User: A phenylalanine near the target's N-terminus sits among several aromatic side chains of my nanobody. The target is a head-tail adaptor protein from Rhodobacterales.

Target sequence: MNAFATAMNMIFTDPNMAMDAIWFTGGTGPGVAIRVIRKSSDEITPFGAGRIQSETTQIDARVADMPTPASGDQIRIGQEDFILQGDPKLDRERLIWTLNTRTP

Starting nanobody: QVQLVESGGGLVQAGGSLRLSCTASGRTSGLFLMAWFRQAPGKEREFLATVVWSVGRTYYMDSVKGRFTISRDKGKNTVYLQMDSLKPEDTAVYYCTAYVQEYVYKDYWGQGTQVTVSS

The predicted pose of the binder on its target:
Amino acid sequence: MNAFATAMNMIFTDPNMAMDAIWFTGGTGPGVAIRVIRKSSDEITPFGAGRIQSETTQIDARVADMPTPASGDQIRIGQEDFILQGDPKLDRERLIWTLNTRTP
Amino acid sequence: QVQLVESGGGLVQAGGSLRLSCTASGRTSGLFLMAWFRQAPGKEREFLATVVWSVGRTYYMDSVKGRFTISRDKGKNTVYLQMDSLKPEDTAVYYCTAYVQEYVYKDYWGQGTQVTVSS
């Protein structure tokens, strides 16, 4: 087991840190229940304004919960839907997907 | 691109206390968590405790819960491990670690600090 796997599992199972979501693959089936951490993607403008503006949502998910994410997949958190945009990014330790998303 | 420097290790008698410190420097803007691990000779590395950097929420392994307290000072980019009621089996090299989110998460490790608990 990776050295950080235990720490990440404690964090992702804490309702104060992570939330329930449903992952929909390929446009079929009822989806898969997963735990996610929702972050706003911060974007610094080209002019170096220092302003942080979220136009996309970054979602972290455990690889164990979400083995095969792909661009175009959907994640639902409560009443909000998010579409995976671009290739999912995997950390060096293969524990956490970093998912960039947009709203439908 | 992140450097971690531990301090505070040393020799202490059983029942005593030590406080470890670890300061993160470099590109720390994506710092997600800091954690303490230890490794005794001939044993596997053991996760002990972690703090989620932005909110200060802490998590402990049962083996140290109640004796060790992790805390952080965001202004100094420093994490602490207060170790109380030390036992000879706590003798190990203690490592500060960090998980930093850049485009993906990346782990960083300090060089370790020796803690020796004598009976």
């Amino acid at each position: 087991m990776n050295a950080f796997a235990t720490a990440m599992n404690m964090i992702f199972t804490d309702p104060n840190m992570a939330m329930d979501a449903i992952w929909f693959t390929g446009g079929t089936g009822p989806g898969v229940a997963i735990r996610v951490i929702r972050k706003s993607s911060d974007e610094i403008t080209p002019f170096g304004a220092g302003r942080i503006q979220s136009e996309t949502t970054q979602i972290d998910a455990r690889v164990a919960d979400m083995p095969t994410p792909a661009s175009g997949d959907q994640i639902r958190i409560g009443q909000e839907d998010f579409i995976l945009q671009g290739d999912p990014k995997l950390d060096r330790e293969r524990l956490i997907w970093t998912l960039n998303t947009r709203t439908p | 691109q992140v450097q971690l420097v531990e301090s505070g290790g040393g020799l202490v008698q059983a029942g005593g206390s030590l406080r470890l410190s670890c300061t993160a420097s470099g590109r720390t803007s994506g710092l997600f968590l800091m954690a303490w691990f230890r490794q005794a000779p001939g044993k596997e590395r053991e996760f002990l405790a972690t703090v989620v950097w932005s909110v200060g929420r802490t998590y402990y392994m049962d083996s140290v819960k109640g004796r060790f307290t992790i805390s952080r000072d965001k202004g100094k980019n420093t994490v602490y491990l207060q170790m109380d009621s030390l036992k000879p089996e706590d003798t190990a090299v203690y490592y500060c670690t960090a998980y930093v989110q850049e485009y993906v998460y990346k782990d960083y490790w300090g060089q370790g600090t020796q803690v020796t608990v004598s009976s």

What surrounds that phenylalanine?

Reply: Numbering sequentially along each chain, it is the target's F4, on a helix with M8 and I11. Nanobody framework residues F37 and W109 lie against it, while CDR3 reaches the target's strands and a charged loop. All structures and binding effects here come from computation, not experiment. Each design is compared with the baseline, the best so far.

User: Classify Y99R, in CDR3, as affinity-enhancing, affinity-reducing or neutral.

Reply: Predicted to be affinity-enhancing. Tyrosine touches the target's F4 and M8 and hydrogen-bonds to its D91. Arginine keeps the nonpolar contacts and forms a salt bridge with D91, probably a better match for that acid. This becomes the baseline.

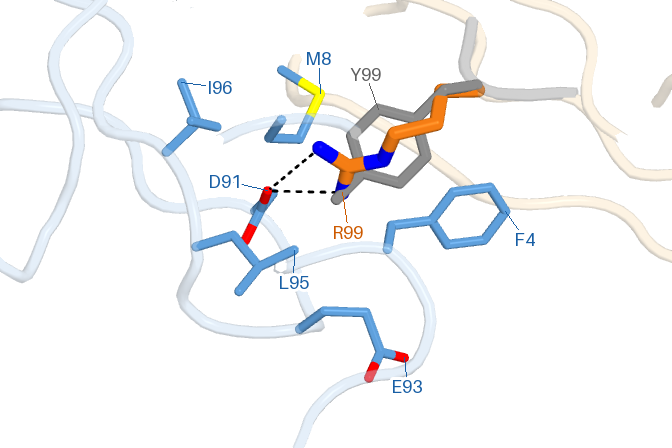
Y99R near the target's F4, M8 and D91, with the old side chain gray, the new one orange and target residues blue. The close-ups each come from a single predicted structure, whose polar contacts are dashed; only those that persist from model to model count as bonds in the text.

User: Is V52F, in CDR2, a gain or a loss for binding?

Reply: A large predicted loss. Valine nestles against the target's I11 and M17. With phenylalanine, no reliable binding arrangement emerges, perhaps because the ring is too bulky.

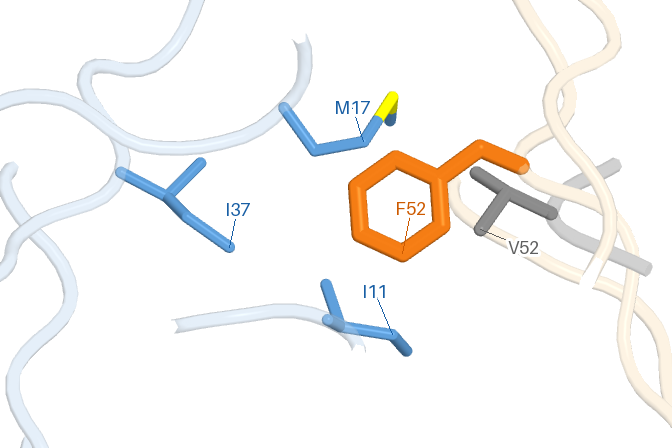
V52F with the target's I11, M17 and I37.

User: Is F32G, in CDR1, expected to increase affinity?

Reply: No, a decrease is expected. The ring covers the target's M8 and I11, whereas glycine makes no lasting contact, presumably leaving that hydrophobic patch exposed.

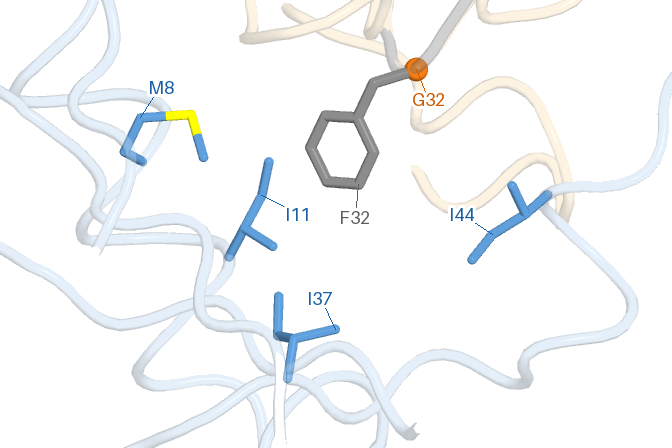
F32G with the target's M8 and I11.

User: Is Y59R, in CDR2, neutral for binding?

Reply: No, it is predicted to be strongly detrimental. Tyrosine lies against the target's M10, I11 and D14, hydrogen-bonding to D14. Arginine forms a salt bridge there and keeps M10 but loses I11. Charge apparently cannot replace the ring's fit, especially as the nanobody's R57 already pairs with that acid.

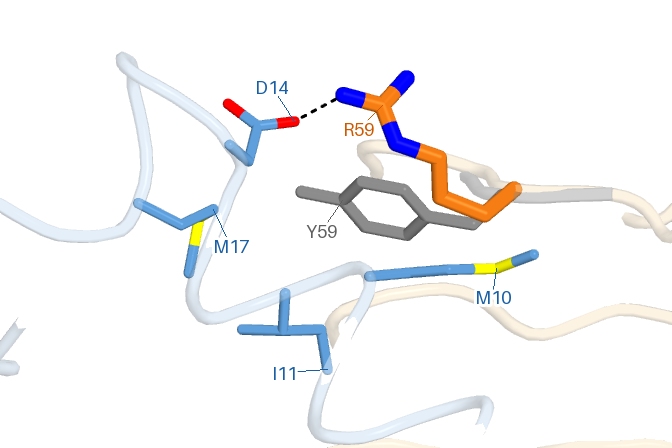
Y59R with the target's M10, I11 and D14.

User: How would you classify T50K, also in CDR2?

Reply: Strongly affinity-reducing in the model. Threonine rests against the target's small A7. The lysine design cannot be placed with confidence; a long, charged side chain probably fits poorly against this nonpolar helix face.

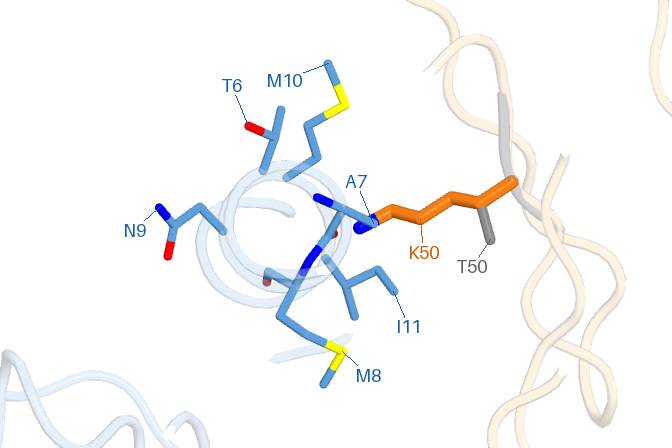
T50K laid onto the earlier design's pose, near the target's A7, M10 and I11.

User: Is R57P/Y59L a gain or a loss?

Reply: A large computed loss. Proline keeps the target's M17 but gives up N16 and the D14 salt bridge. Leucine touches the target's M10 and D14, without the hydrogen bond or I11 contact. The nanobody's F32 also leaves the helix. Losing the polar bonds to D14 may matter, but the substitutions' effects cannot be separated.

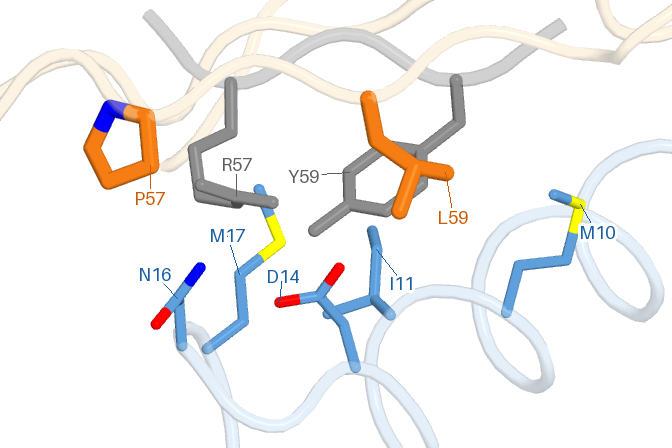
R57P/Y59L with the target's M10, I11, D14, N16 and M17.

User: Should L33T, in CDR1, raise affinity?

Reply: No, a decrease is expected. Leucine touches the target's F4, while threonine only grazes its M8 and I11. A shorter, more polar side chain seems less suited to this greasy surface.

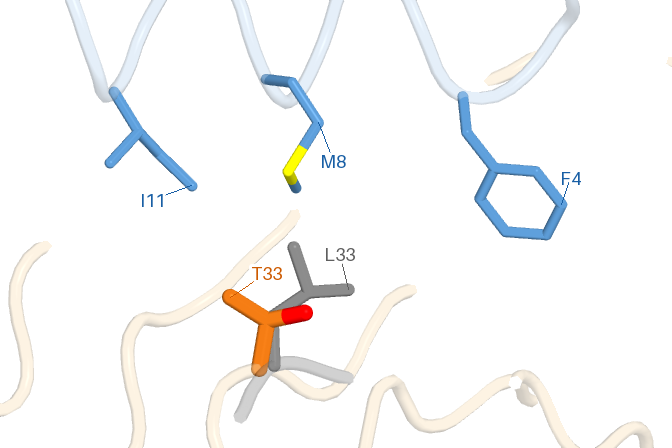
L33T with the target's F4, M8 and I11.

User: Is G30S/K106E a neutral change?

Reply: No, it is predicted to be beneficial and becomes the baseline. Neither position, in CDR1 and CDR3 respectively, steadily touches the target before or after. Elsewhere, the nanobody's Q101 gains a hydrogen bond to the target's D60, and its Y103 a backbone one to the target's T98, while its Y105 loses one to the target's K39. The effect may be indirect, and neither substitution can be credited alone.

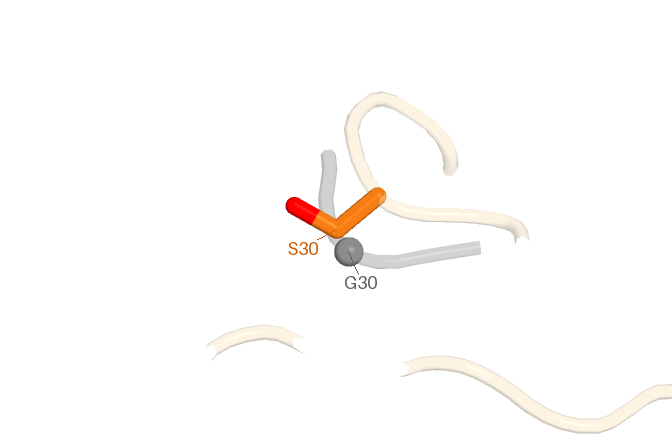
G30S, with no target residue close enough to be drawn.

User: How does R99V classify?

Reply: Affinity-reducing, by prediction. Valine keeps the target's F4 but loses its M8 and the D91 salt bridge. The nanobody's L33, F37 and T97 also slip off F4. This position seems to need both reach and positive charge.

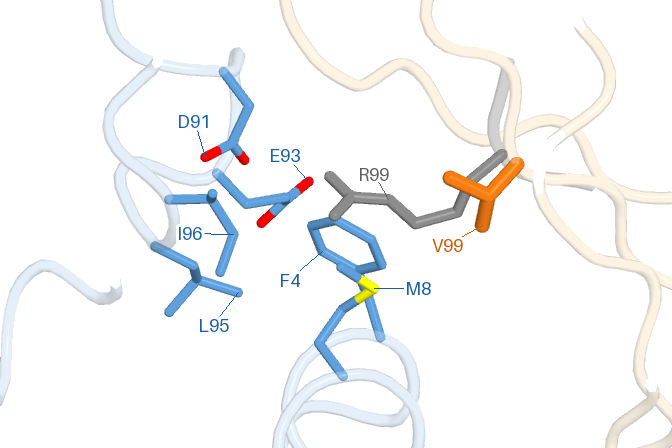
R99V with the target's F4, M8 and D91.

User: Is F32L a gain or a loss?

Reply: A large modelled loss. Leucine still touches the target's M8 and I11, though contacts elsewhere disappear, including nanobody Y59 with target I11. Together with the glycine result, this suggests the ring's shape matters. The contacts do not explain why leucine fares so badly.

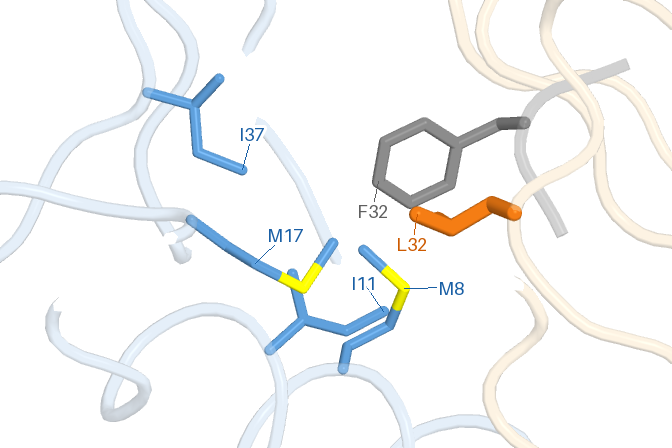
F32L with the target's M8 and I11.

User: Is T97D/Y103F, in CDR3, expected to increase affinity?

Reply: No, a large decrease is expected. Threonine lies against the target's F4, which aspartate scarcely reaches. Tyrosine touches the target's Q58, K89, T98 and N100, with hydrogen bonds to T98 and N100; phenylalanine merely brushes K89 and T98. Either a charge beside a hydrophobic ring or the missing hydroxyl could be responsible.

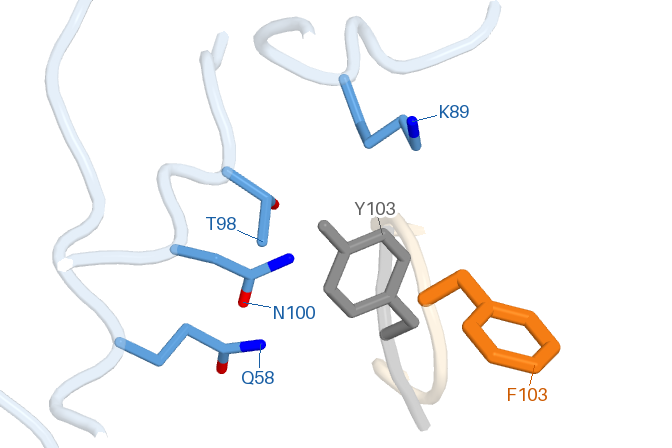
Y103F with the target's Q58, K89, T98 and N100.

User: Is R99Y/V104G neutral?

Reply: No, it is strongly detrimental in the model. Tyrosine turns the salt bridge with the target's D91 back into a hydrogen bond, and glycine loses most of valine's contact with the target's K89. The earlier comparison at position 99 suggests the reversion contributes; glycine may also loosen CDR3.

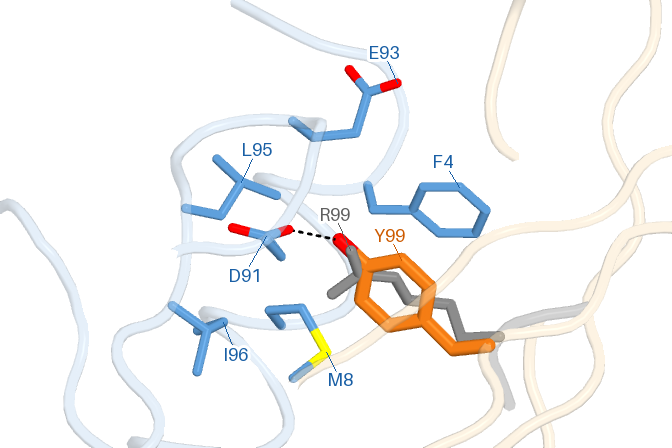
R99Y with the target's F4, M8 and D91.

User: How would you classify D107S, in CDR3?

Reply: Predicted to be affinity-enhancing, making it the new baseline. Aspartate touches the target's F4 but sits near its negatively charged E93. Serine keeps F4 and hydrogen-bonds to E93, probably relieving repulsion. Nearby contacts shift too, with the nanobody's V104 gaining the target's L90 and R92.

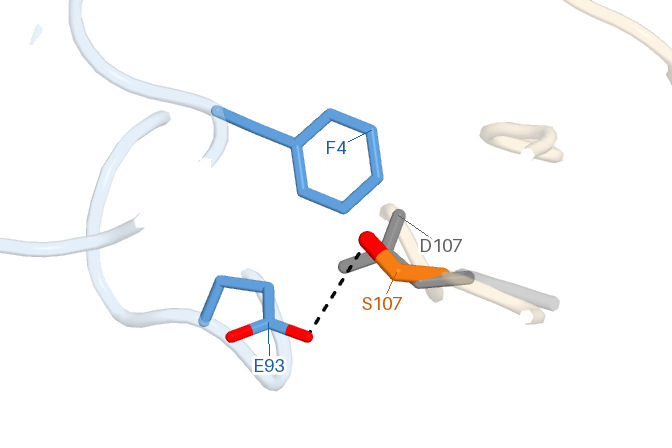
D107S with the target's F4 and E93.

User: Is E106D a gain or a loss?

Reply: Seemingly neither; the prediction is a wash, so the baseline stays. Glutamate now forms a salt bridge with the target's R92. Aspartate touches R92 without it and sits near the target's E93, which loses its hydrogen bond to the nanobody's S107. The contacts do not explain why this costs so little.

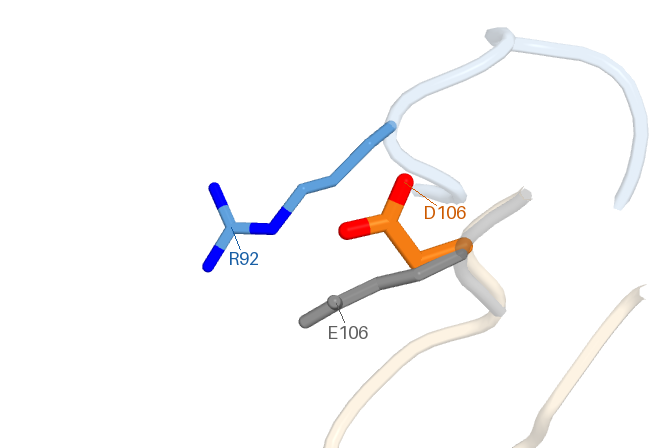
E106D with the target's R92.

User: Should S107T increase affinity?

Reply: No, a decrease is expected. Threonine keeps the target's F4 but loses all contact with its E93, and the nanobody's R99 leaves the target's M8. The extra methyl may disturb the local fit, since the previous design sheds the E93 hydrogen bond without evident cost.

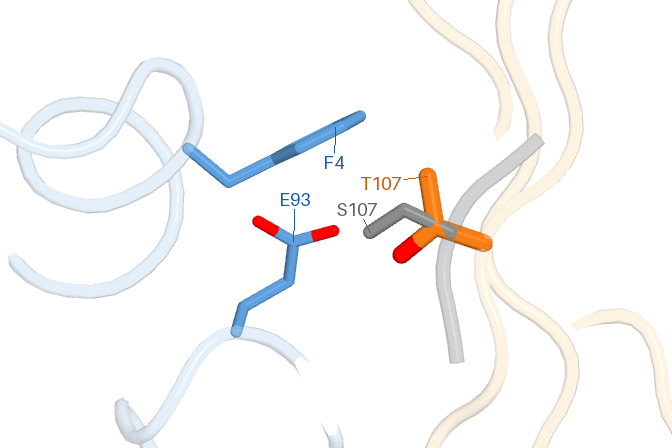
S107T with the target's F4 and E93.

User: Is L31I, in CDR1, neutral?

Reply: Yes, it is predicted to be about neutral, and the baseline stays. Neither side chain holds on to the target, which probably explains the tolerance, although the nanobody's R99 loses contact with the target's M8.

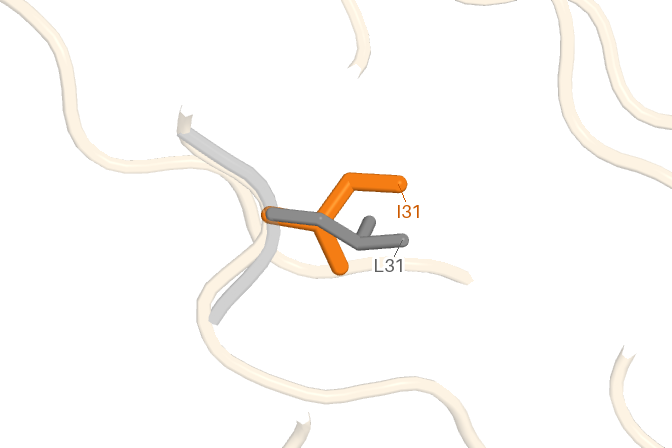
L31I, with no target residue near enough to be drawn.

User: Which design is best overall?

Reply: G30S/Y99R/K106E/D107S, which has a confidently modelled interface and is predicted to bind far better than the starting nanobody.

Final sequence: QVQLVESGGGLVQAGGSLRLSCTASGRTSSLFLMAWFRQAPGKEREFLATVVWSVGRTYYMDSVKGRFTISRDKGKNTVYLQMDSLKPEDTAVYYCTARVQEYVYESYWGQGTQVTVSS

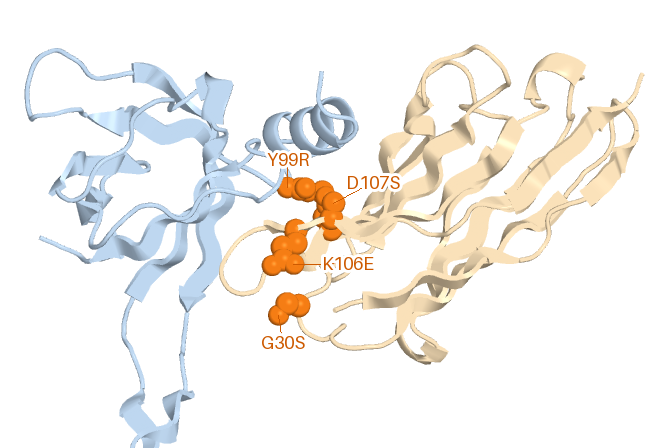
The final complex, with the target pale blue, the nanobody pale orange and side chains that differ from the start as orange spheres.

User: What does this target want from a binder?

Reply: The predictions favor close, largely nonpolar cover for its helix. Nanobody F37, T97 and W109 surround the target's F4, while aromatic F32 and Y59 and compact V52 cover the patch formed by its M8, M10, I11 and M17. Leucine is preferred to threonine at nanobody position 33.

Around that core, they favor complementary polar groups: nanobody R99 for the target's D91, R57 and Y59 for its D14, and small, uncharged S107 beside its E93. Nanobody Q101 and Y105 hydrogen-bond to the target's K39 and D60, though neither is varied here. Either acid serves at nanobody position 106.

They disfavor bulk at nanobody position 52, lysine at 50, replacing the rings at 32 or 59, a short side chain at 99, and aspartate or threonine at 107.